The target was an NlpC/P60 domain-containing protein of viral origin.

Target sequence: MQAEEIVTLARSWIGTPYHNMAAAKGKGCDCLGLLRGVFAEVNGTLITSPSYKGRPPRISTGRETMLQAAKQYLVEAPRATRGPGVVLVFRTHPKLVAWHCGIMTNETDMVHSHSGREVYEVTLGERWEPKVVGAFKFPRIKD

Starting nanobody, numbered sequentially along the chain: QVQLQESGGGLVQAGGSLRLSCAASGNDFSNKLMGWYRQAPGKEREFVAAITSDGTTNYADSVKGRFTISRDNAKNTVYLQMNSLKPEDTAVYYCASLVSRYWGQGTQVTVSS

Here is the predicted structure of the unmutated complex.
């Protein structure tokens, strides 16, 4: 039941322009901002984030802060986990810190905010599937 | 607290239509994700449709193209227009505030063959 709610909320962000560090539906967000915004709609609390650059740091000098935050605020699942409401974290280059995320809407598609693009829904496919480094679920709200 | 009351259920022949209404009272309805669920005898409650405060909708595959969820924020009311009804749609239909987890009492929909 919570999965369909998360999907509905994530899709309501489609068309939101890209803005680094923003988390305002219809006004601006980045990939983490989309996730923070949906989390707030589900849980009532907007998770604050320290300032960060829109580009990933190198693994040699940076820290996996996106994966660490995902482990802190979400429920880690096996990396192969797919399905509606699953949060995926991506490493787009092997020498860079994992710096992209999206919210799945079904077994194959996600909603995400990607630099230079408004929020949109896309099939993972060969572009994104090999880049997944983590899968997470929203914490279950106790009924 | 939110109180939800469904109406508009009944008996209808297959191929027919019904419109369900859900009146909400209480706190800020206009910012709530609202939805419809149904439960047939001997089955688990299943998702039917949801609508955000800004009008984004989502539907179960089994009802897509036949059912339409809508809302009137001025009246604090959510609607479910059900067309091309099938016997498989027979269930108690529940309105819900999906983030706050408030449920209505349910309204029976029975589709005869």

Every structure and outcome here was computed, and no binding was tested at the bench.

Round 1 tried Thr52Phe+Val99Met on the starting nanobody. Thr52, in CDR2, had packed against target Thr8, Leu9 and Ser12 along one helix, and Val99, in CDR3, against target Val42. The result was a large predicted loss, and the starting design remained the incumbent. The variant could not be placed reliably on the target. Both side chains had grown, so crowding was a plausible cause.

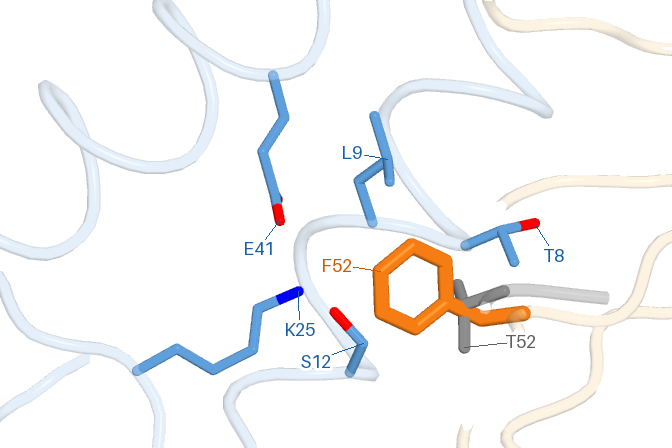
Thr52Phe near target Thr8, Leu9 and Ser12, with the old side chain gray, the new one orange and target residues blue. Each close-up shows one of several predicted models, with close polar atoms joined by dashes; the text counts only contacts that most of the models share.

Round 2 tested Lys32Asn+Asn58Thr. Lys32, in CDR1, had no consistent contact, while Asn58, in CDR2, packed on target Thr8 and hydrogen-bonded to it and to Arg11. A large predicted gain made this the new incumbent. Asn32 likewise made no lasting contact, and Thr58 kept both interactions with Thr8 but gave up the bond to Arg11. The contacts did not explain the gain, and neither mutation could be credited alone.

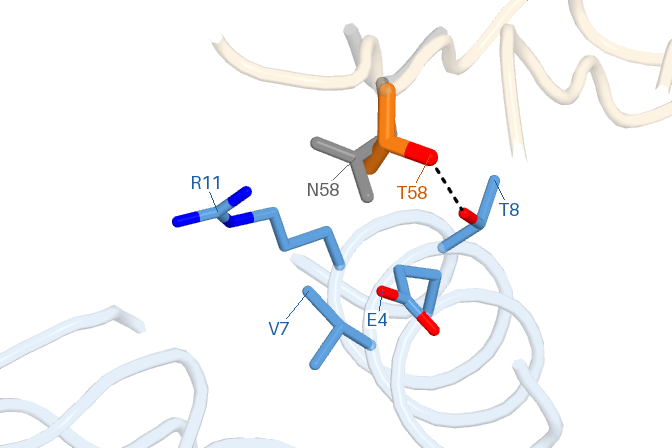
Asn58Thr beside target Thr8 and Arg11.

In round 3 the mutations were Leu33Gly+Thr58Ala. Leu33, in CDR1, lay against target Glu5, Thr8 and Leu9, and Thr58 packed on and hydrogen-bonded to Thr8. The pair brought a large predicted loss. No dependable pose emerged, probably because stripping away a hydrophobic side chain and a hydroxyl left too little to hold the helix around Thr8.

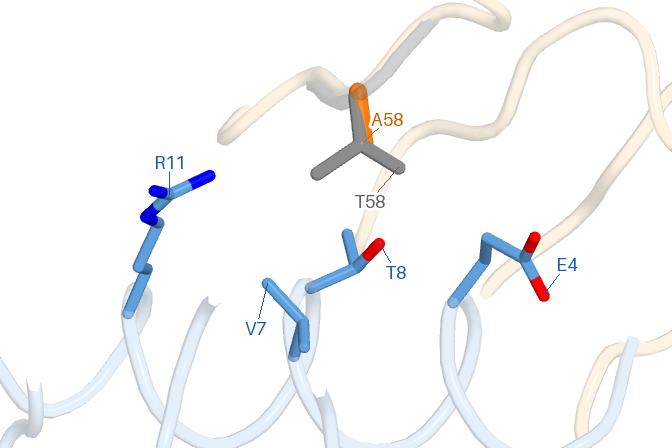
Thr58Ala laid onto the incumbent's pose, near target Thr8 and Arg11.

Round 4 combined Leu33His+Val99Arg. Leu33 covered target Glu5, Thr8 and Leu9, whereas Val99 now only grazed Glu41 and Val42. The predicted loss was large, and the binding mode became uncertain. A polar histidine may have suited Leu9 poorly, and any attraction between the arginine and Glu41 was not enough to rescue the pair.

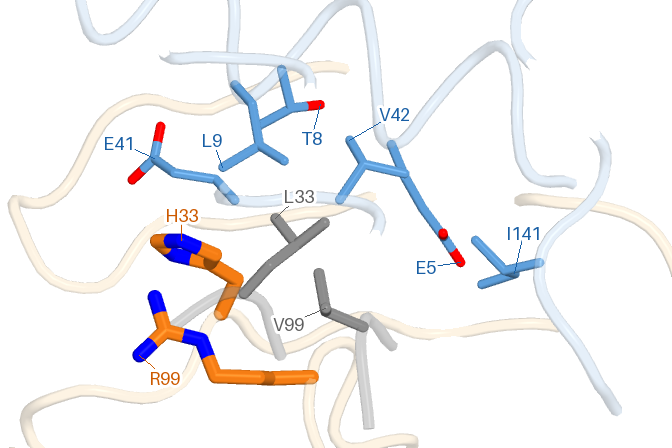
Leu33His+Val99Arg with target Glu5, Thr8, Leu9, Glu41 and Val42.

Leu33Tyr+Thr56Asp followed in round 5, replacing the leucine on target Glu5, Thr8 and Leu9 and a CDR2 threonine packed on Arg11 and Ser12. Against the incumbent, this was a large predicted loss, with no trustworthy pose. Aspartate could in principle pair with Arg11, but it lacks threonine's methyl group, and tyrosine may have been too bulky for the leucine's space.

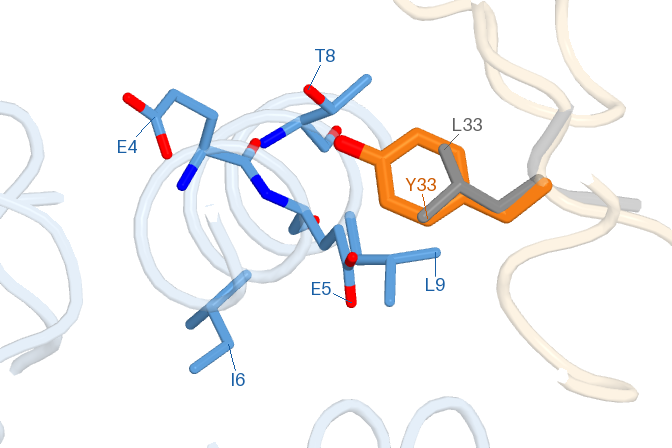
Leu33Tyr laid onto the incumbent's pose, against target Glu5, Thr8 and Leu9.

Round 6 introduced Leu33Ala+Leu98Phe. Both leucines touched target Glu5, Leu98 from CDR3, and Leu33 also met Thr8 and Leu9. A large predicted loss followed. Ala33 merely brushed Leu9, Phe98 packed on Glu5 and Leu9, and binder Arg101 recovered a salt bridge to target Asp143 seen in the starting design. The ring seemed to cover some of the vacated surface without replacing the leucine's fit against Thr8.

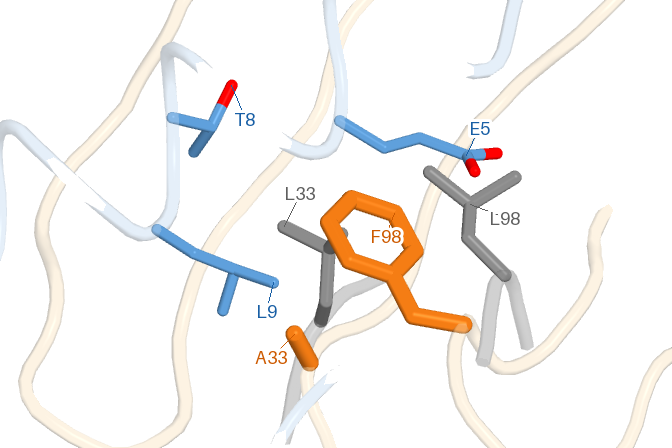
Leu33Ala+Leu98Phe over target Glu5, Thr8 and Leu9.

Round 7 paired Asn31Tyr+Thr56Ser. Asn31, in CDR1, had no regular partner, and Thr56 rested on target Arg11 and Ser12. This variant took a large predicted loss and could not be positioned with confidence. Serine keeps the hydroxyl but drops the methyl, which may have mattered for packing, though the tyrosine could equally have disturbed CDR1.

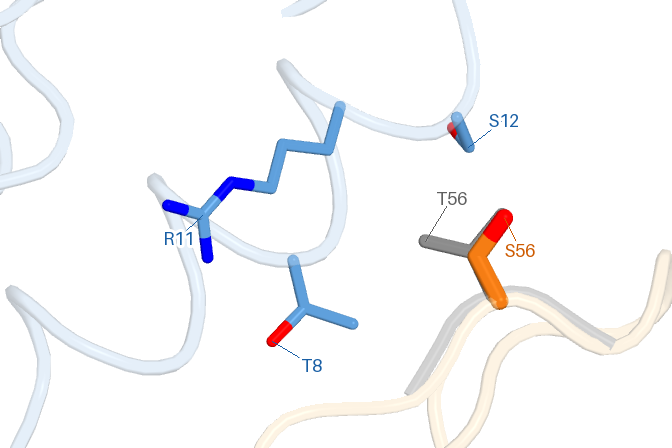
Thr56Ser laid onto the incumbent's pose, by target Arg11 and Ser12.

Round 8 changed neighbors in CDR3 with Leu98Ile+Val99Pro. Leu98 packed on target Glu5, and Val99 lightly touched Glu41 and Val42. The outcome was a predicted gain, and both mutations were carried forward. Ile98 reached Val42 as well as Glu5, while Pro99 settled against Asn43 and Gly44, where a target helix gives way to a loop. Binder Thr52 regained its packing on target Leu9, and Arg101 its salt bridge to Asp143. Isoleucine and proline both restrict the backbone, so together they may have held CDR3 in a better-fitting shape.

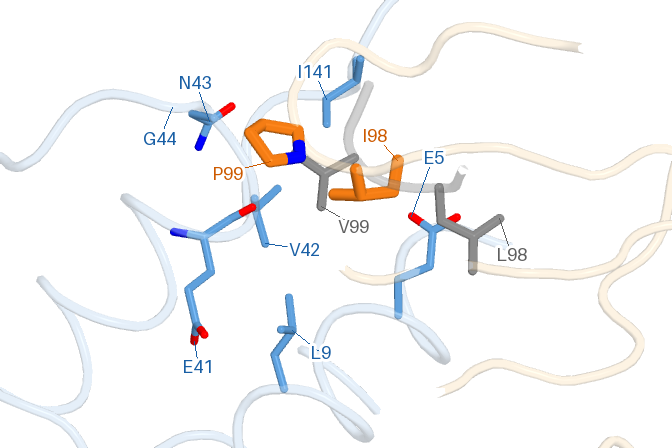
Leu98Ile+Val99Pro with target Glu5, Val42, Asn43 and Gly44.

For round 9, Leu33Ile+Thr56Gly altered the residue on target Glu5, Thr8 and Leu9 and the one on Arg11 and Ser12. The prediction was a large loss, and no reliable pose was found. Isoleucine is as hydrophobic as leucine but branches nearer the backbone, so shape may have mattered. Glycine's removal of the whole side chain at 56 could also have accounted for the result.

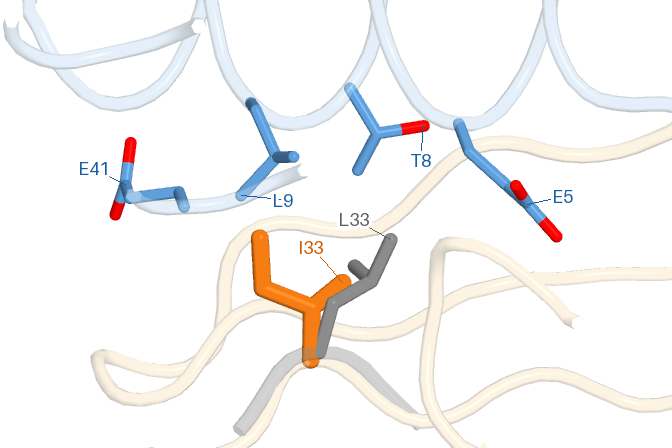
Leu33Ile laid onto the incumbent's pose, facing target Glu5, Thr8 and Leu9.

Round 10 tried Asp54Gly+Pro99Thr. Asp54, in CDR2, skimmed target Ser12 and Lys25, and Pro99 packed on Asn43 and Gly44. The change produced a large predicted loss. Gly54 held no contact, and Thr99 only grazed Glu41. Packing also disappeared between binder Arg45 and target Met1, Thr52 and Leu9, and Ile98 and Val42. Such scattered losses were consistent with looser loops letting the nanobody shift.

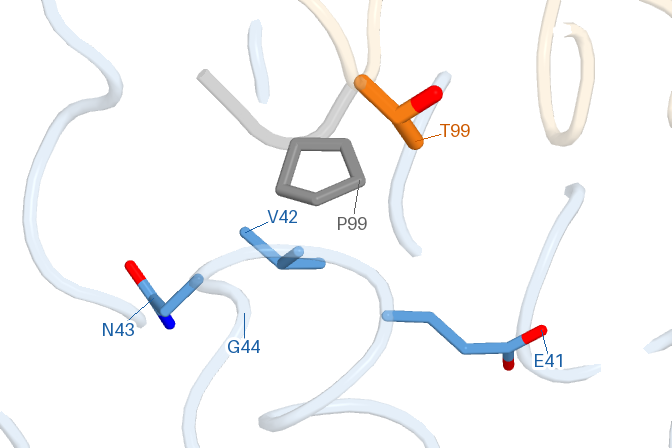
Pro99Thr beside target Glu41, Val42, Asn43 and Gly44.

Round 11 tested Thr52Gln+Arg101Val. Thr52 sat on target Thr8, Leu9 and Ser12, and Arg101, in CDR3, formed salt bridges with Glu5 and Asp143. The predicted loss was large, leaving the pose unresolved. Valine cannot pair with either carboxylate, and the longer glutamine may have fitted poorly against the helix.

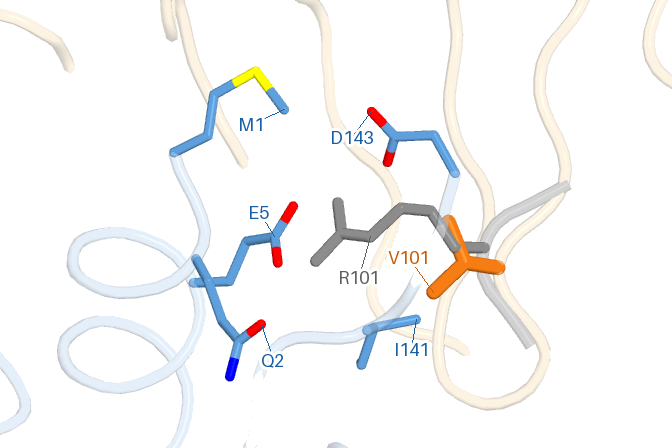
Arg101Val laid onto the incumbent's pose, near target Glu5 and Asp143.

In round 12, Leu33His+Thr52Tyr replaced residues that shared target Thr8 and Leu9, with Leu33 also touching Glu5 and Thr52 touching Ser12. Together they gave a large predicted loss. The model found no convincing placement, perhaps because two rings could not sit where compact side chains had lain close against the helix.

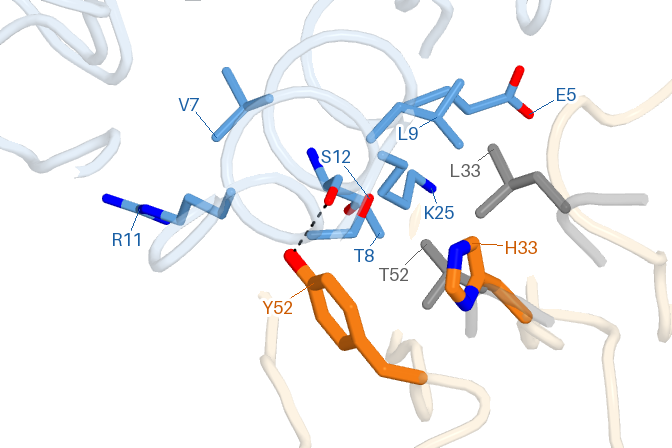
Leu33His+Thr52Tyr along target Glu5, Thr8, Leu9 and Ser12.

Round 13 applied Leu33Lys+Thr52Val to the same positions, which spanned target Glu5, Thr8, Leu9 and Ser12. A large loss was predicted, again without a secure pose. Valine nearly matches threonine in shape, making a charged lysine beside Leu9 the likelier problem, although the missing hydroxyl could not be ruled out.

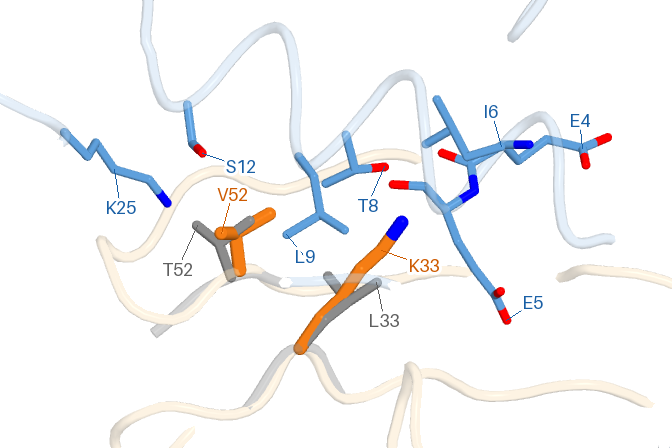
Leu33Lys+Thr52Val laid onto the incumbent's pose, over target Glu5, Thr8, Leu9 and Ser12.

Round 14 made Asn31Leu+Asp54Asn. Asn31 had no persistent contact, and Asp54 made only glancing ones with target Ser12 and Lys25. With a predicted gain, this variant became the incumbent. Leu31 also stayed clear of the target, but Asn54 hydrogen-bonded to the backbone of Ser12. Binder Asn32 gained a hydrogen bond to target Glu41, while Pro99 let go of Asn43. Unlike aspartate, asparagine can donate a hydrogen bond to a backbone carbonyl, which may have helped, and Leu31 may have contributed by reshaping CDR1.

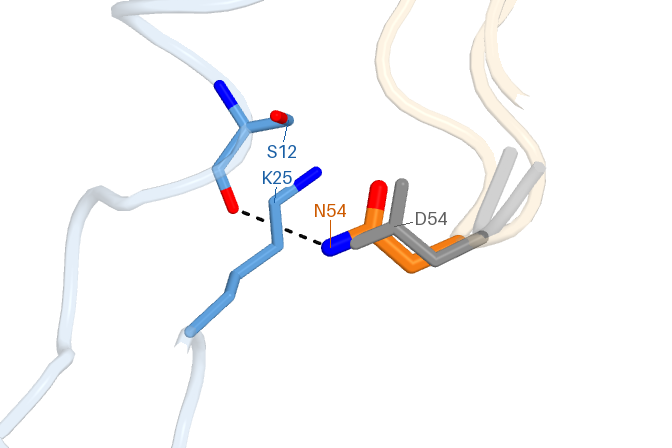
Asp54Asn next to target Ser12 and Lys25.

Round 15 tried Leu33Gly+Ile98Phe. Leu33 packed on target Glu5, Thr8 and Leu9, and Ile98 on Glu5 and Val42. The outcome was a large predicted loss. Gly33 had no stable contact, Phe98 lay on Glu5 and Leu9, and Pro99 picked up Val42. The hydrogen bonds from binder Asn32 and Asn54 vanished, as did the packing of binder Phe47 on target Met1. As in round 6, a ring at 98 apparently could not make up for the missing leucine.

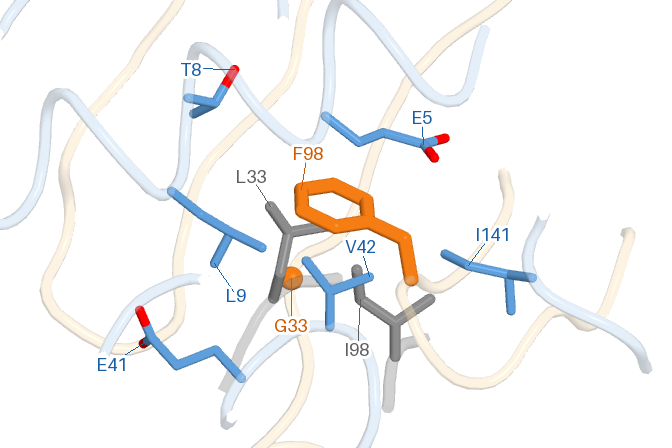
Leu33Gly+Ile98Phe with target Glu5, Thr8, Leu9 and Val42.

The best design was the incumbent from round 14, a large predicted gain over the start, with a confidently modelled interface. It carried Asn31Leu+Lys32Asn+Asp54Asn+Asn58Thr+Leu98Ile+Val99Pro.

Final sequence: QVQLQESGGGLVQAGGSLRLSCAASGNDFSLNLMGWYRQAPGKEREFVAAITSNGTTTYADSVKGRFTISRDNAKNTVYLQMNSLKPEDTAVYYCASIPSRYWGQGTQVTVSS

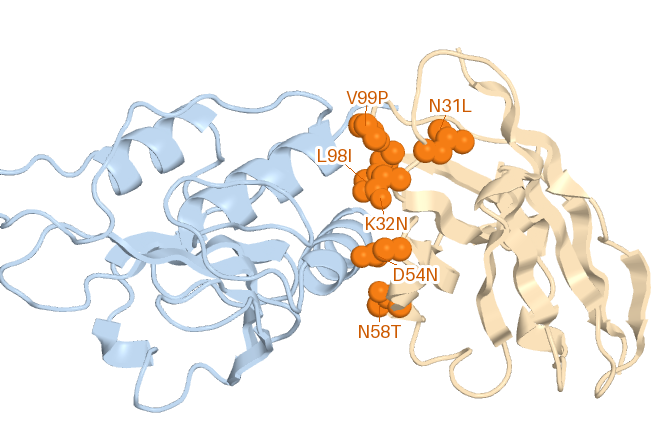
The final complex, with the target pale blue, the binder pale orange and side chains that differ from the start as orange spheres.

The predictions favored close, compact packing on the target's N-terminal helix. Binder Leu33 covered Glu5, Thr8 and Leu9, flanked by small residues: Ala50 on Thr8, Thr52 on Thr8, Leu9 and Ser12, Thr56 on Arg11 and Ser12, and Thr58 hydrogen-bonded to Thr8. In the binder's framework, which was never varied, Tyr37, Arg45, Phe47 and Trp103 surrounded target Met1, with Tyr37 also bonding to Glu5 and Phe47 touching Glu4.

Around that core, the favored design had a positive charge at binder position 101 for target Glu5 and Asp143, and neutral amides at 32 and 54 for Glu41 and the Ser12 backbone. It also had a branched aliphatic residue at 98 against Glu5 and Val42, and proline at 99 against Glu41 and Gly44.

The predictions argued against replacing binder Leu33, Thr52, Thr56 or Arg101, and against phenylalanine at 98, a long side chain at 99, alanine at 58 or glycine at 54. Every mutation was tested with a partner, so these preferences remained inferences. The most consistent concerned Leu33, where every variant, whether smaller, aromatic, charged or merely branched differently, came with a large predicted loss.